Designing a nanobody against a Rickettsiales head-tail adaptor protein

The target is the head-tail adaptor protein from Rickettsiales: MIKNFSEMNQRVNLFTHDKIYDQYGGYIIDWKEYIKIWAKKELLEEDIKSKKSDIKKQALYKFTIRHVQNISLPLKLQCNLDNYFVNQIKQDKQNKKYMVLFGKLYGE

Our starting nanobody, numbered sequentially along its chain, is: QVQLQESGGGLVQAGGSLRLSCAASGSISSNDFMGWYRQAPGKQREFVAISVREVTEYAGSVKGRFTISRDNAKNTVYLQMNSLEPEDTAVYYCNVFQGLNNYWGQGTQVTVSA

Predicted complex (target, then binder):
């Protein structure tokens, strides 16, 4: 049985929020493609704190990637044509080669 | 903990406009996602719009008609709804996505008559 194998088998595209300039010095703030990278994708169980009836679950996801410089929240992550809002980045103090992104799937 | 209070719903004729407001209590940063979802009778709750750090995203069915905006000093998010159609009739819910937590308001009814 293979015990050690790579779990980073998902190709993801990370987008940062950034200024997109036009030719006259004006700009908009939008998602800008930053890097394509391999990730481990894990579904977390939903933790909903609604006091009202909620018939649509909100799935939360954990993406583990190699450390990427110069990113800050908020991020957009695309994986297999699905888009994720990323609102948390964690760095493991013992394994600084990796970082973890937490996000939720867009509701489309 | 974040608590959300929606207001601005009501009855409007088709083609009309409404503006929804959602005031958040608690600690909200510009990096937290604030948005709107809606639930029509007999249907699942669906995404409408979201705002984070001046970036906005919309459901295809409302793009071009609805505008989300945000006042971070007041911890308030708005939804300007123009060119309303009967199919926009729903309870509209405010949402804040912060860390691993989704916070929801109580909802405000929007009814669009033909």
């Amino acid at each position: 049985m293979i015990k050690n194998f790579s779990e980073m088998n998902q190709r993801v595209n990370l987008f940062t929020h950034d200024k997109i300039y036009d030719q006259y010095g004006g700009y908009i703030i939008d998602w800008k493609e930053y890097i394509k990278i391999w990730a481990k994708k894990e579904l977390l169980e939903e933790d909903i704190k609604s006091k009202k009836s909620d018939i649509k679950k909100q799935a939360l996801y954990k993406f583990t990637i190699r450390h990427v410089q110069n990113i800050s929240l908020p991020l957009k992550l695309q994986c297999n044509l699905d888009n994720y809002f990323v609102n948390q980045i964690k760095q493991d103090k013992q394994n600084k080669k990796y970082m973890v992104l937490f996000g939720k799937l867009y509701g489309e | 903990q974040v608590q959300l209070q929606e207001s601005g719903g009501g009855l409007v004729q088709a083609g009309g406009s409404l503006r929804l407001s959602c005031a958040a209590s608690g600690s909200i940063s510009s990096n937290d996602f604030m948005g709107w979802y809606r639930q029509a009778p007999g249907k699942q709750r669906e995404f409408v719009a979201i705002s984070v750090r001046e970036v906005t995203e919309y459901a295809g069915s409302v793009k071009g008609r609805f505008t989300i905006s945000r006042d971070n000093a007041k911890n308030t998010v708005y939804l300007q709804m123009n060119s309303l159609e009967p199919e926009d009739t729903a309870v509209y819910y405010c949402n804040v996505f912060q860390g691993l937590n989704n916070y929801w308001g109580q909802g405000t009814q929007v009814t669009v008559s033909a």

Everything said here about structures and binding comes from computational prediction rather than measurement.

We begin with F33E, in CDR1, and predicted affinity decreases. The original phenylalanine rests against target P74, F85, V86 and N87, whereas the mutant cannot be placed reliably on the target. A charged carboxylate is probably a poor partner for this largely nonpolar patch. The starting sequence remains our working design.

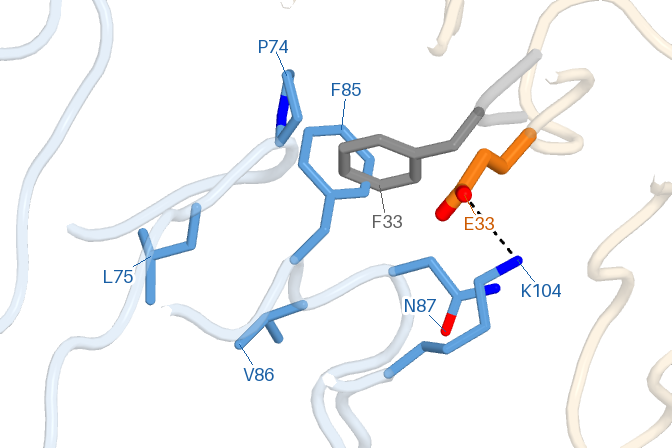
F33E near target P74, F85, V86 and N87, with the old side chain gray, the new one orange and target residues blue. Each close-up shows one of several predicted models, with close polar atoms joined by dashes; a bond that most other predictions lack is treated as absent in the text.

The next mutant pairs V55L in CDR2 with F97M in CDR3, and it ranks lower. V55 touches target H17, I29, D30 and W31. F97 lies against target L60, N87, G103 and K104, and its backbone hydrogen-bonds to N87. Both replacements stay hydrophobic, so shape may matter, but there is no dependable model of their contacts.

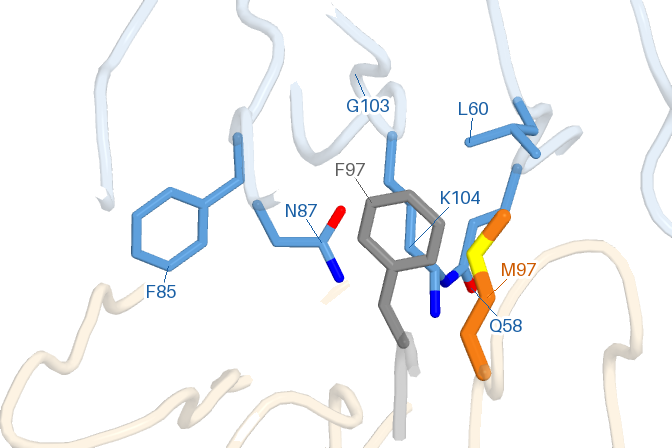
F97M beside target L60, N87, G103 and K104.

With E57Y in CDR2 and F97V, predicted affinity decreases sharply. E57 hydrogen-bonds to target W31, forms a salt bridge with K76 and touches Y106. Tyrosine gives up the charge, and valine has much less surface than phenylalanine. Either could contribute, though the mutant's placement is uncertain.

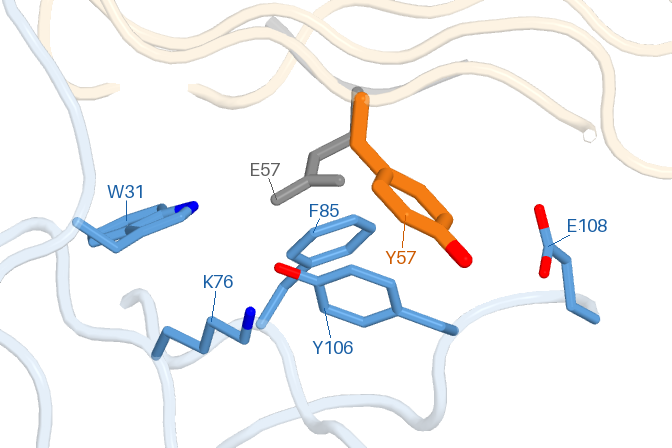
E57Y, laid onto the earlier design's pose, near target W31, K76 and Y106.

Combining V52Q and V55L in CDR2 with N95Y in CDR3 is expected to reduce affinity greatly. V52 sits against target W31 and P74, while N95 hydrogen-bonds to target K104. No convincing complex emerges, so we can only suspect that a polar group at 52, or added bulk at 55 or 95, fits badly.

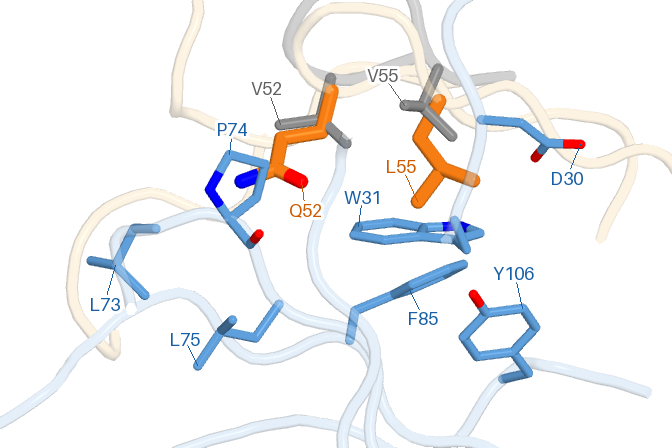
V55L and V52Q, overlaid on the earlier pose, near target D30, W31 and P74.

Now take E54I in CDR2, with F97L and N102L in CDR3: this mutant ranks lower. E54 contacts target I29, and N102 hydrogen-bonds to target K104. The new arrangement is unresolved, but leucine side chains can supply neither that bond at 102 nor an aromatic ring at 97.

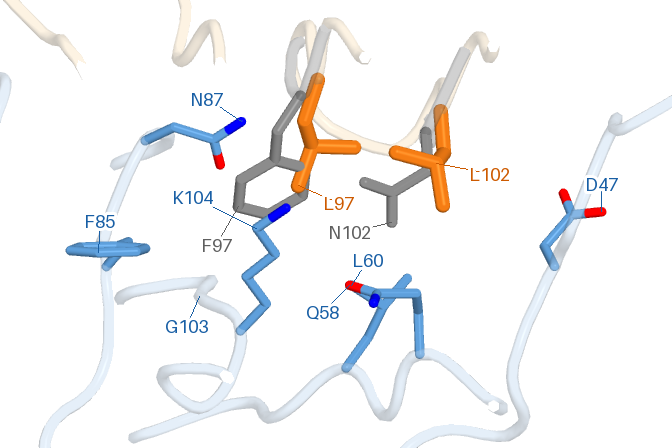
F97L and N102L, overlaid on the earlier pose, near target L60, N87 and K104.

Predicted affinity decreases when E57Y is paired with N102Q. Glutamine keeps the amide but lengthens its reach, perhaps misaligning it with target K104, and tyrosine cannot preserve the salt bridge to target K76. Without a reliable pose, both explanations remain guesses.

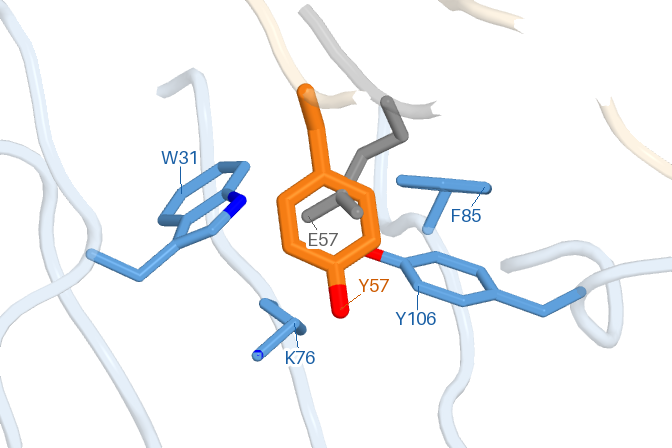
E57Y beside target W31, K76, F85 and Y106.

A mutant carrying E54K and the CDR3 substitutions Q98L and L100Q ranks far lower. In the working design, Q98 only grazes target N87, while L100 leans on target F102. Making that leucine polar and reversing a charge beside target I29 are both plausible costs, although the new contacts cannot be established.

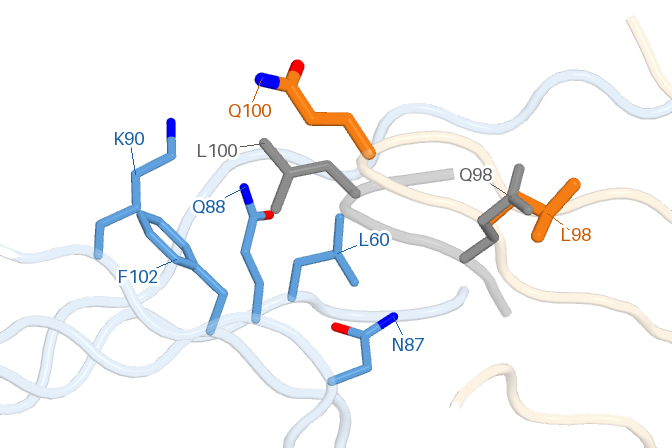
L100Q and Q98L, overlaid on the earlier pose, near target N87, Q88 and F102.

F33L with L100N brings a large decrease in predicted affinity. The pair removes the ring facing target P74 and F85, along with the hydrophobic partner of target F102. The mutant has no well-defined position, and poorer nonpolar packing is a reasonable inference.

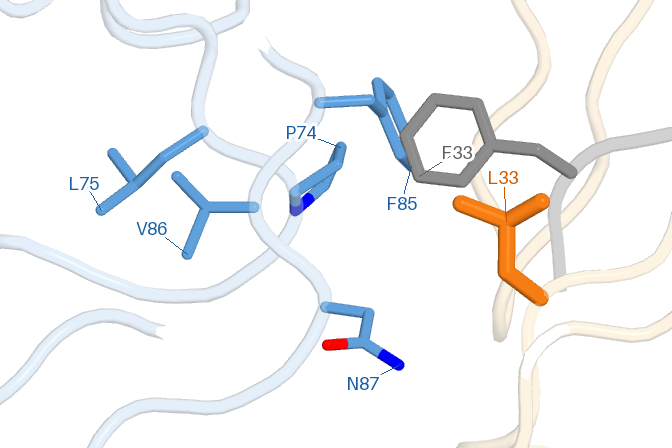
F33L beside target P74, F85, V86 and N87.

Putting A59K in CDR2 together with F97V is expected to reduce affinity. A59 has no consistent contact with the target, so suspicion falls on the smaller side chain beside target L60 and K104. Still, the complex is uncertain, and we cannot exclude an effect of the lysine.

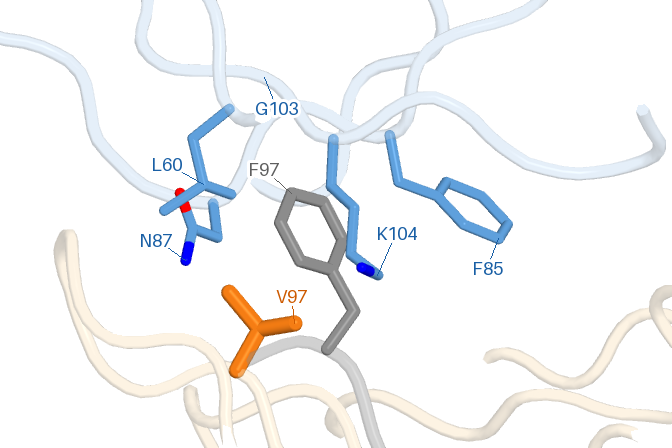
F97V beside target L60, N87 and K104.

The combination of N31D in CDR1 and F97G ranks lower. N31 merely brushes target L73 and P74, whereas glycine at 97 deletes a well-packed side chain and may loosen CDR3. No trustworthy pose is available to check that reading.

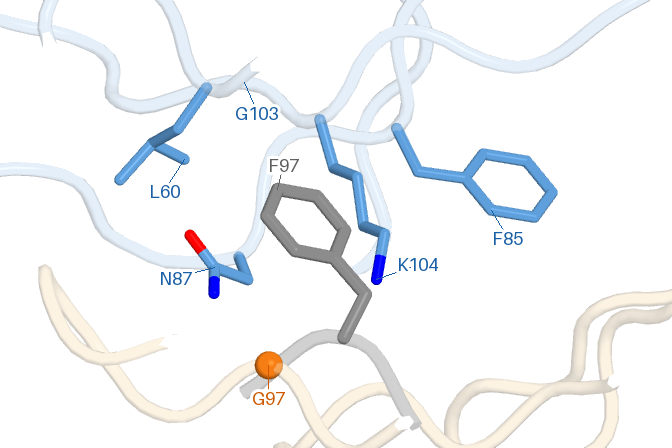
F97G near target L60, G103 and K104.

With F33Y alone, predicted affinity is essentially unchanged. Tyrosine keeps the packing against target P74, F85 and N87 and adds hydrogen bonds to the backbone of L75 and V86. An aromatic ring seems to suit this site, while the new bonds may only repay the cost of taking a hydroxyl out of water. We keep F33, and the working design is still the starting sequence.

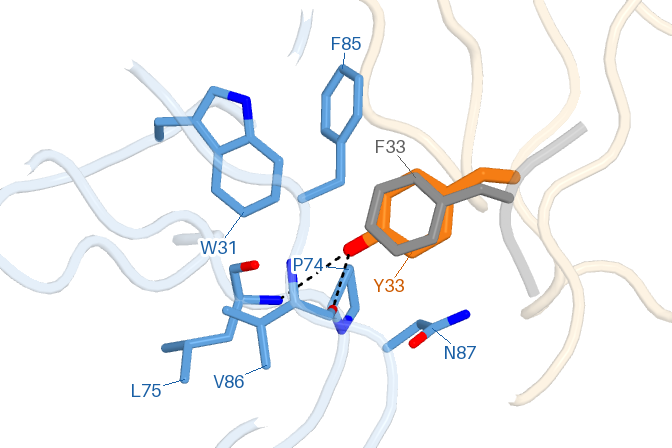
F33Y beside target P74, L75, F85 and V86.

The CDR2 substitution Y58Q ranks higher and gives us a new working design. Neither side chain makes a lasting target contact, so direct interactions do not explain the result. The nanobody shifts: framework Y37 gains a hydrogen bond to the backbone of target Y106, N102 gains one to target Q58, and framework F47 leaves target G107. The benefit may be indirect.

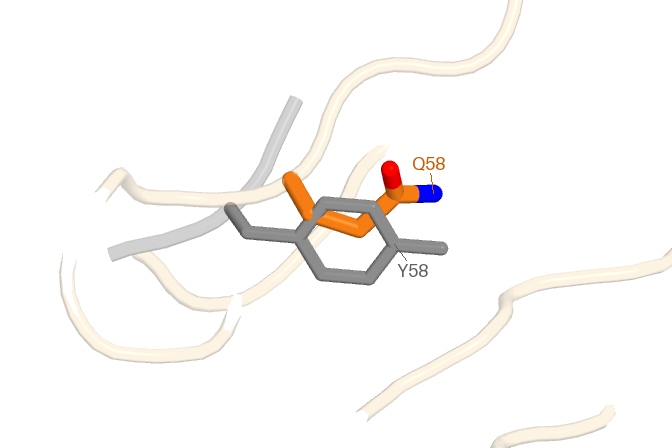
Y58Q, with no target residue close enough to be drawn.

On this background, E57F decreases predicted affinity. The glutamate here hydrogen-bonds to target W31 and Y106, and phenylalanine retains only the packing against Y106. Binder Y37 also loses its hydrogen bonds to target K104 and Y106, and F97 its backbone bond to target N87. In this setting, the ring apparently gains too little to compensate.

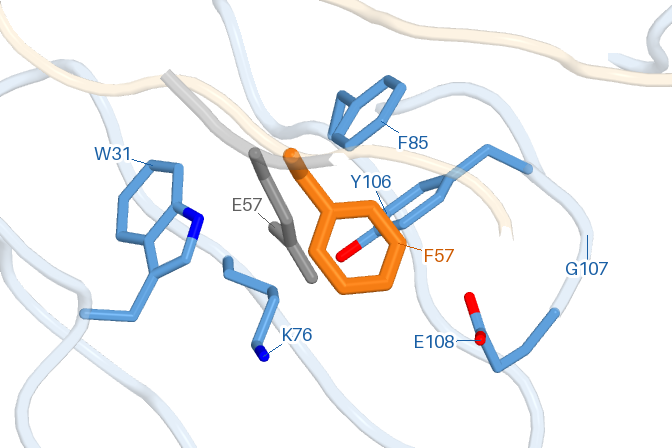
E57F beside target W31, K76, F85 and Y106.

The N31V mutant ranks about level with the working design and is not carried forward. A glancing contact with target L73 gives way to one with F85. As the pose moves, binder F33 trades target V86 and N87 for Y106, among other exchanges, so gains and losses may roughly cancel.

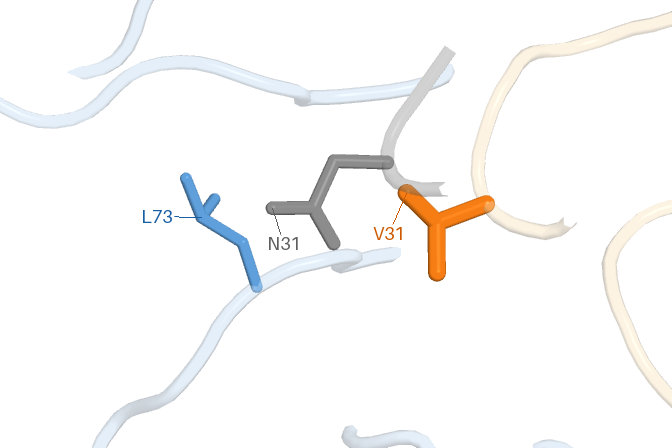
N31V near target L73.

F97H, on its own, is expected to reduce affinity. Histidine hydrogen-bonds to target K104 and the backbone of target Q58, and still touches L60, but gives up the contacts with F85, N87 and G103. The pose shifts, and binder Y37 loses its bonds to target K104 and Y106. This isolated substitution suggests that phenylalanine's broad nonpolar ring is worth more here than new polar bonds.

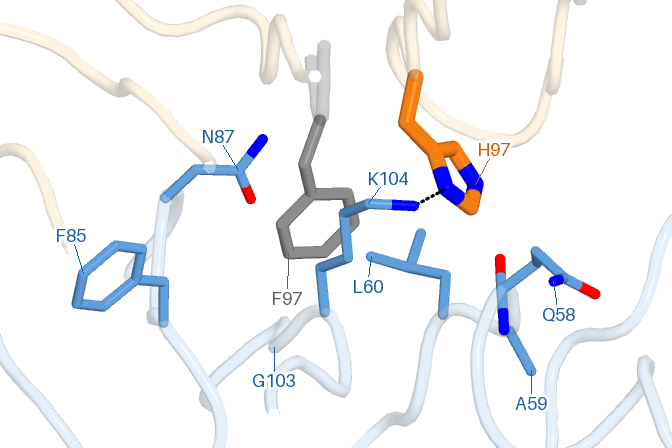
F97H beside target Q58, A59, L60 and K104.

Next come V55G, T56V and E57F, all in CDR2, and predicted affinity increases. All three enter the working design. Glycine surrenders most of V55's packing, but in the shifted pose V56 lies against target I28 and forms backbone-to-backbone hydrogen bonds with Y27 and I29, where T56 had no stable contact. Binder E54 also pairs with the backbone of target Y27, much as neighboring strands do in a sheet.

Meanwhile, F57 reaches target I29, W31, F85 and Y106, a hydrophobic, largely aromatic group well suited to its ring. Recall that E57F alone ranks lower. Perhaps flexible glycine and strand-favoring valine let the loop seat that ring, though we cannot separate their contributions.

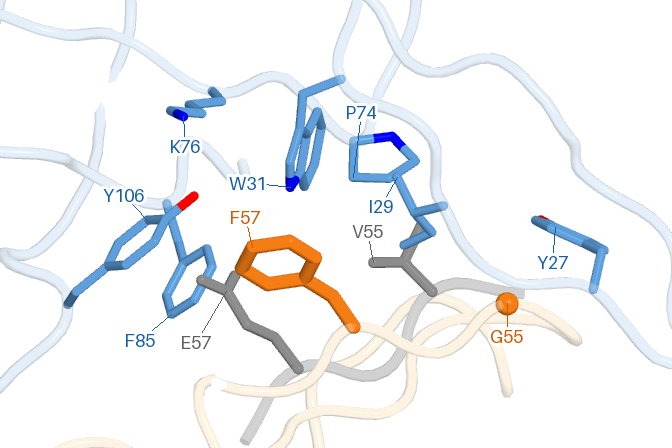
E57F and V55G near target Y27, I29, W31, F85 and Y106.

The mutant with I50Y and G55N in CDR2 and Y103S in CDR3 ranks far lower and is set aside. Y50 keeps the contact with target F85 and hydrogen-bonds to K104, N55 rests on target I29, and binder position 103 has no persistent contact either way. The pose moves, and binder Y37 loses its hydrogen bonds to target K104 and Y106. Y50 may compete for the lysine, or losing glycine may strain the loop.

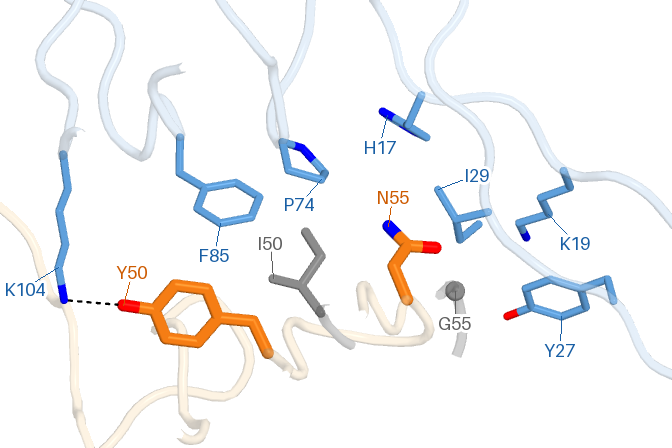
G55N and I50Y near target I29, F85 and K104.

Together, the reversion Q58Y and the substitution N102D are expected to enhance affinity, and we keep both. N102 hydrogen-bonds to target Q58, K104 and E108, whereas aspartate concentrates on K104, touching it and forming a salt bridge. Binder position 58 still has no consistent target contact. Charge pairing is the likelier explanation, but neither substitution is tested alone on this background.

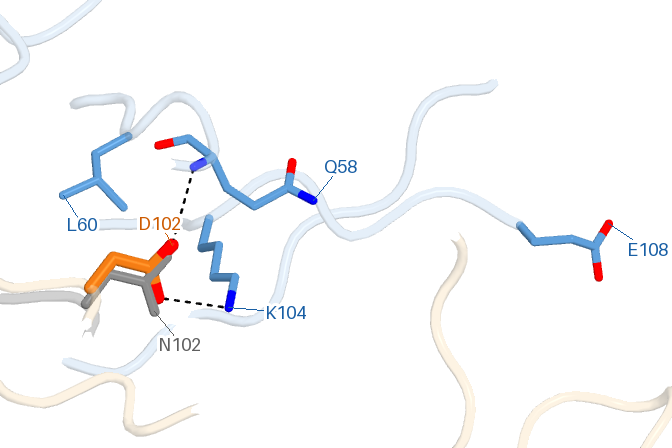
N102D beside target Q58, L60, K104 and E108.

That is our best design. It carries V55G, T56V, E57F and N102D, ranks far higher than the start, and has a confidently predicted interface. Its sequence is: QVQLQESGGGLVQAGGSLRLSCAASGSISSNDFMGWYRQAPGKQREFVAISVREGVFYAGSVKGRFTISRDNAKNTVYLQMNSLEPEDTAVYYCNVFQGLNDYWGQGTQVTVSA

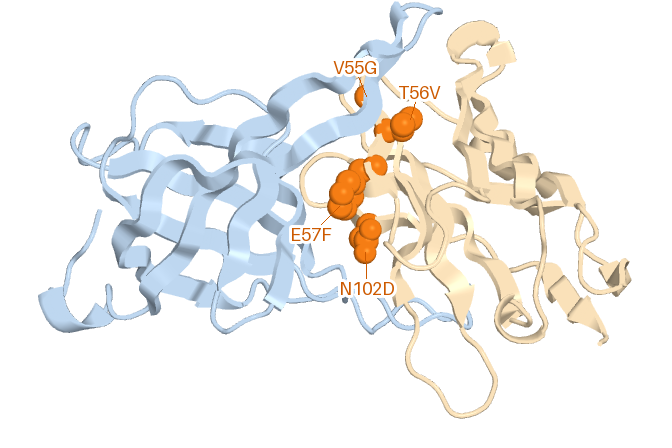
The final complex, with the target pale blue, the binder pale orange and side chains that differ from the start as orange spheres.

So what does this target want from a binder? The predictions favor aromatic rings at binder 33, where phenylalanine or tyrosine covers target P74 and F85, and at 97, where phenylalanine meets target L60, N87 and K104. Hydrophobic I50, V52 and L100 add packing against target F85, P74 and F102, respectively. In CDR2, they favor G55, V56 and F57 as a set, pairing the loop's backbone with target Y27 and I29 and placing a ring among W31, F85 and Y106. Around target K104, they favor polar partners: binder Y37, N95 and, probably, a negative charge at 102.

The same predictions argue against a negative charge at 33, replacing F97, or introducing F57 without its accompanying loop substitutions. Polar residues at 52 or 100 and tyrosine at 50 or 95 also look risky, although that evidence comes only from combined substitutions. And a new hydrogen bond need not raise predicted affinity, especially when existing contacts are lost along the way.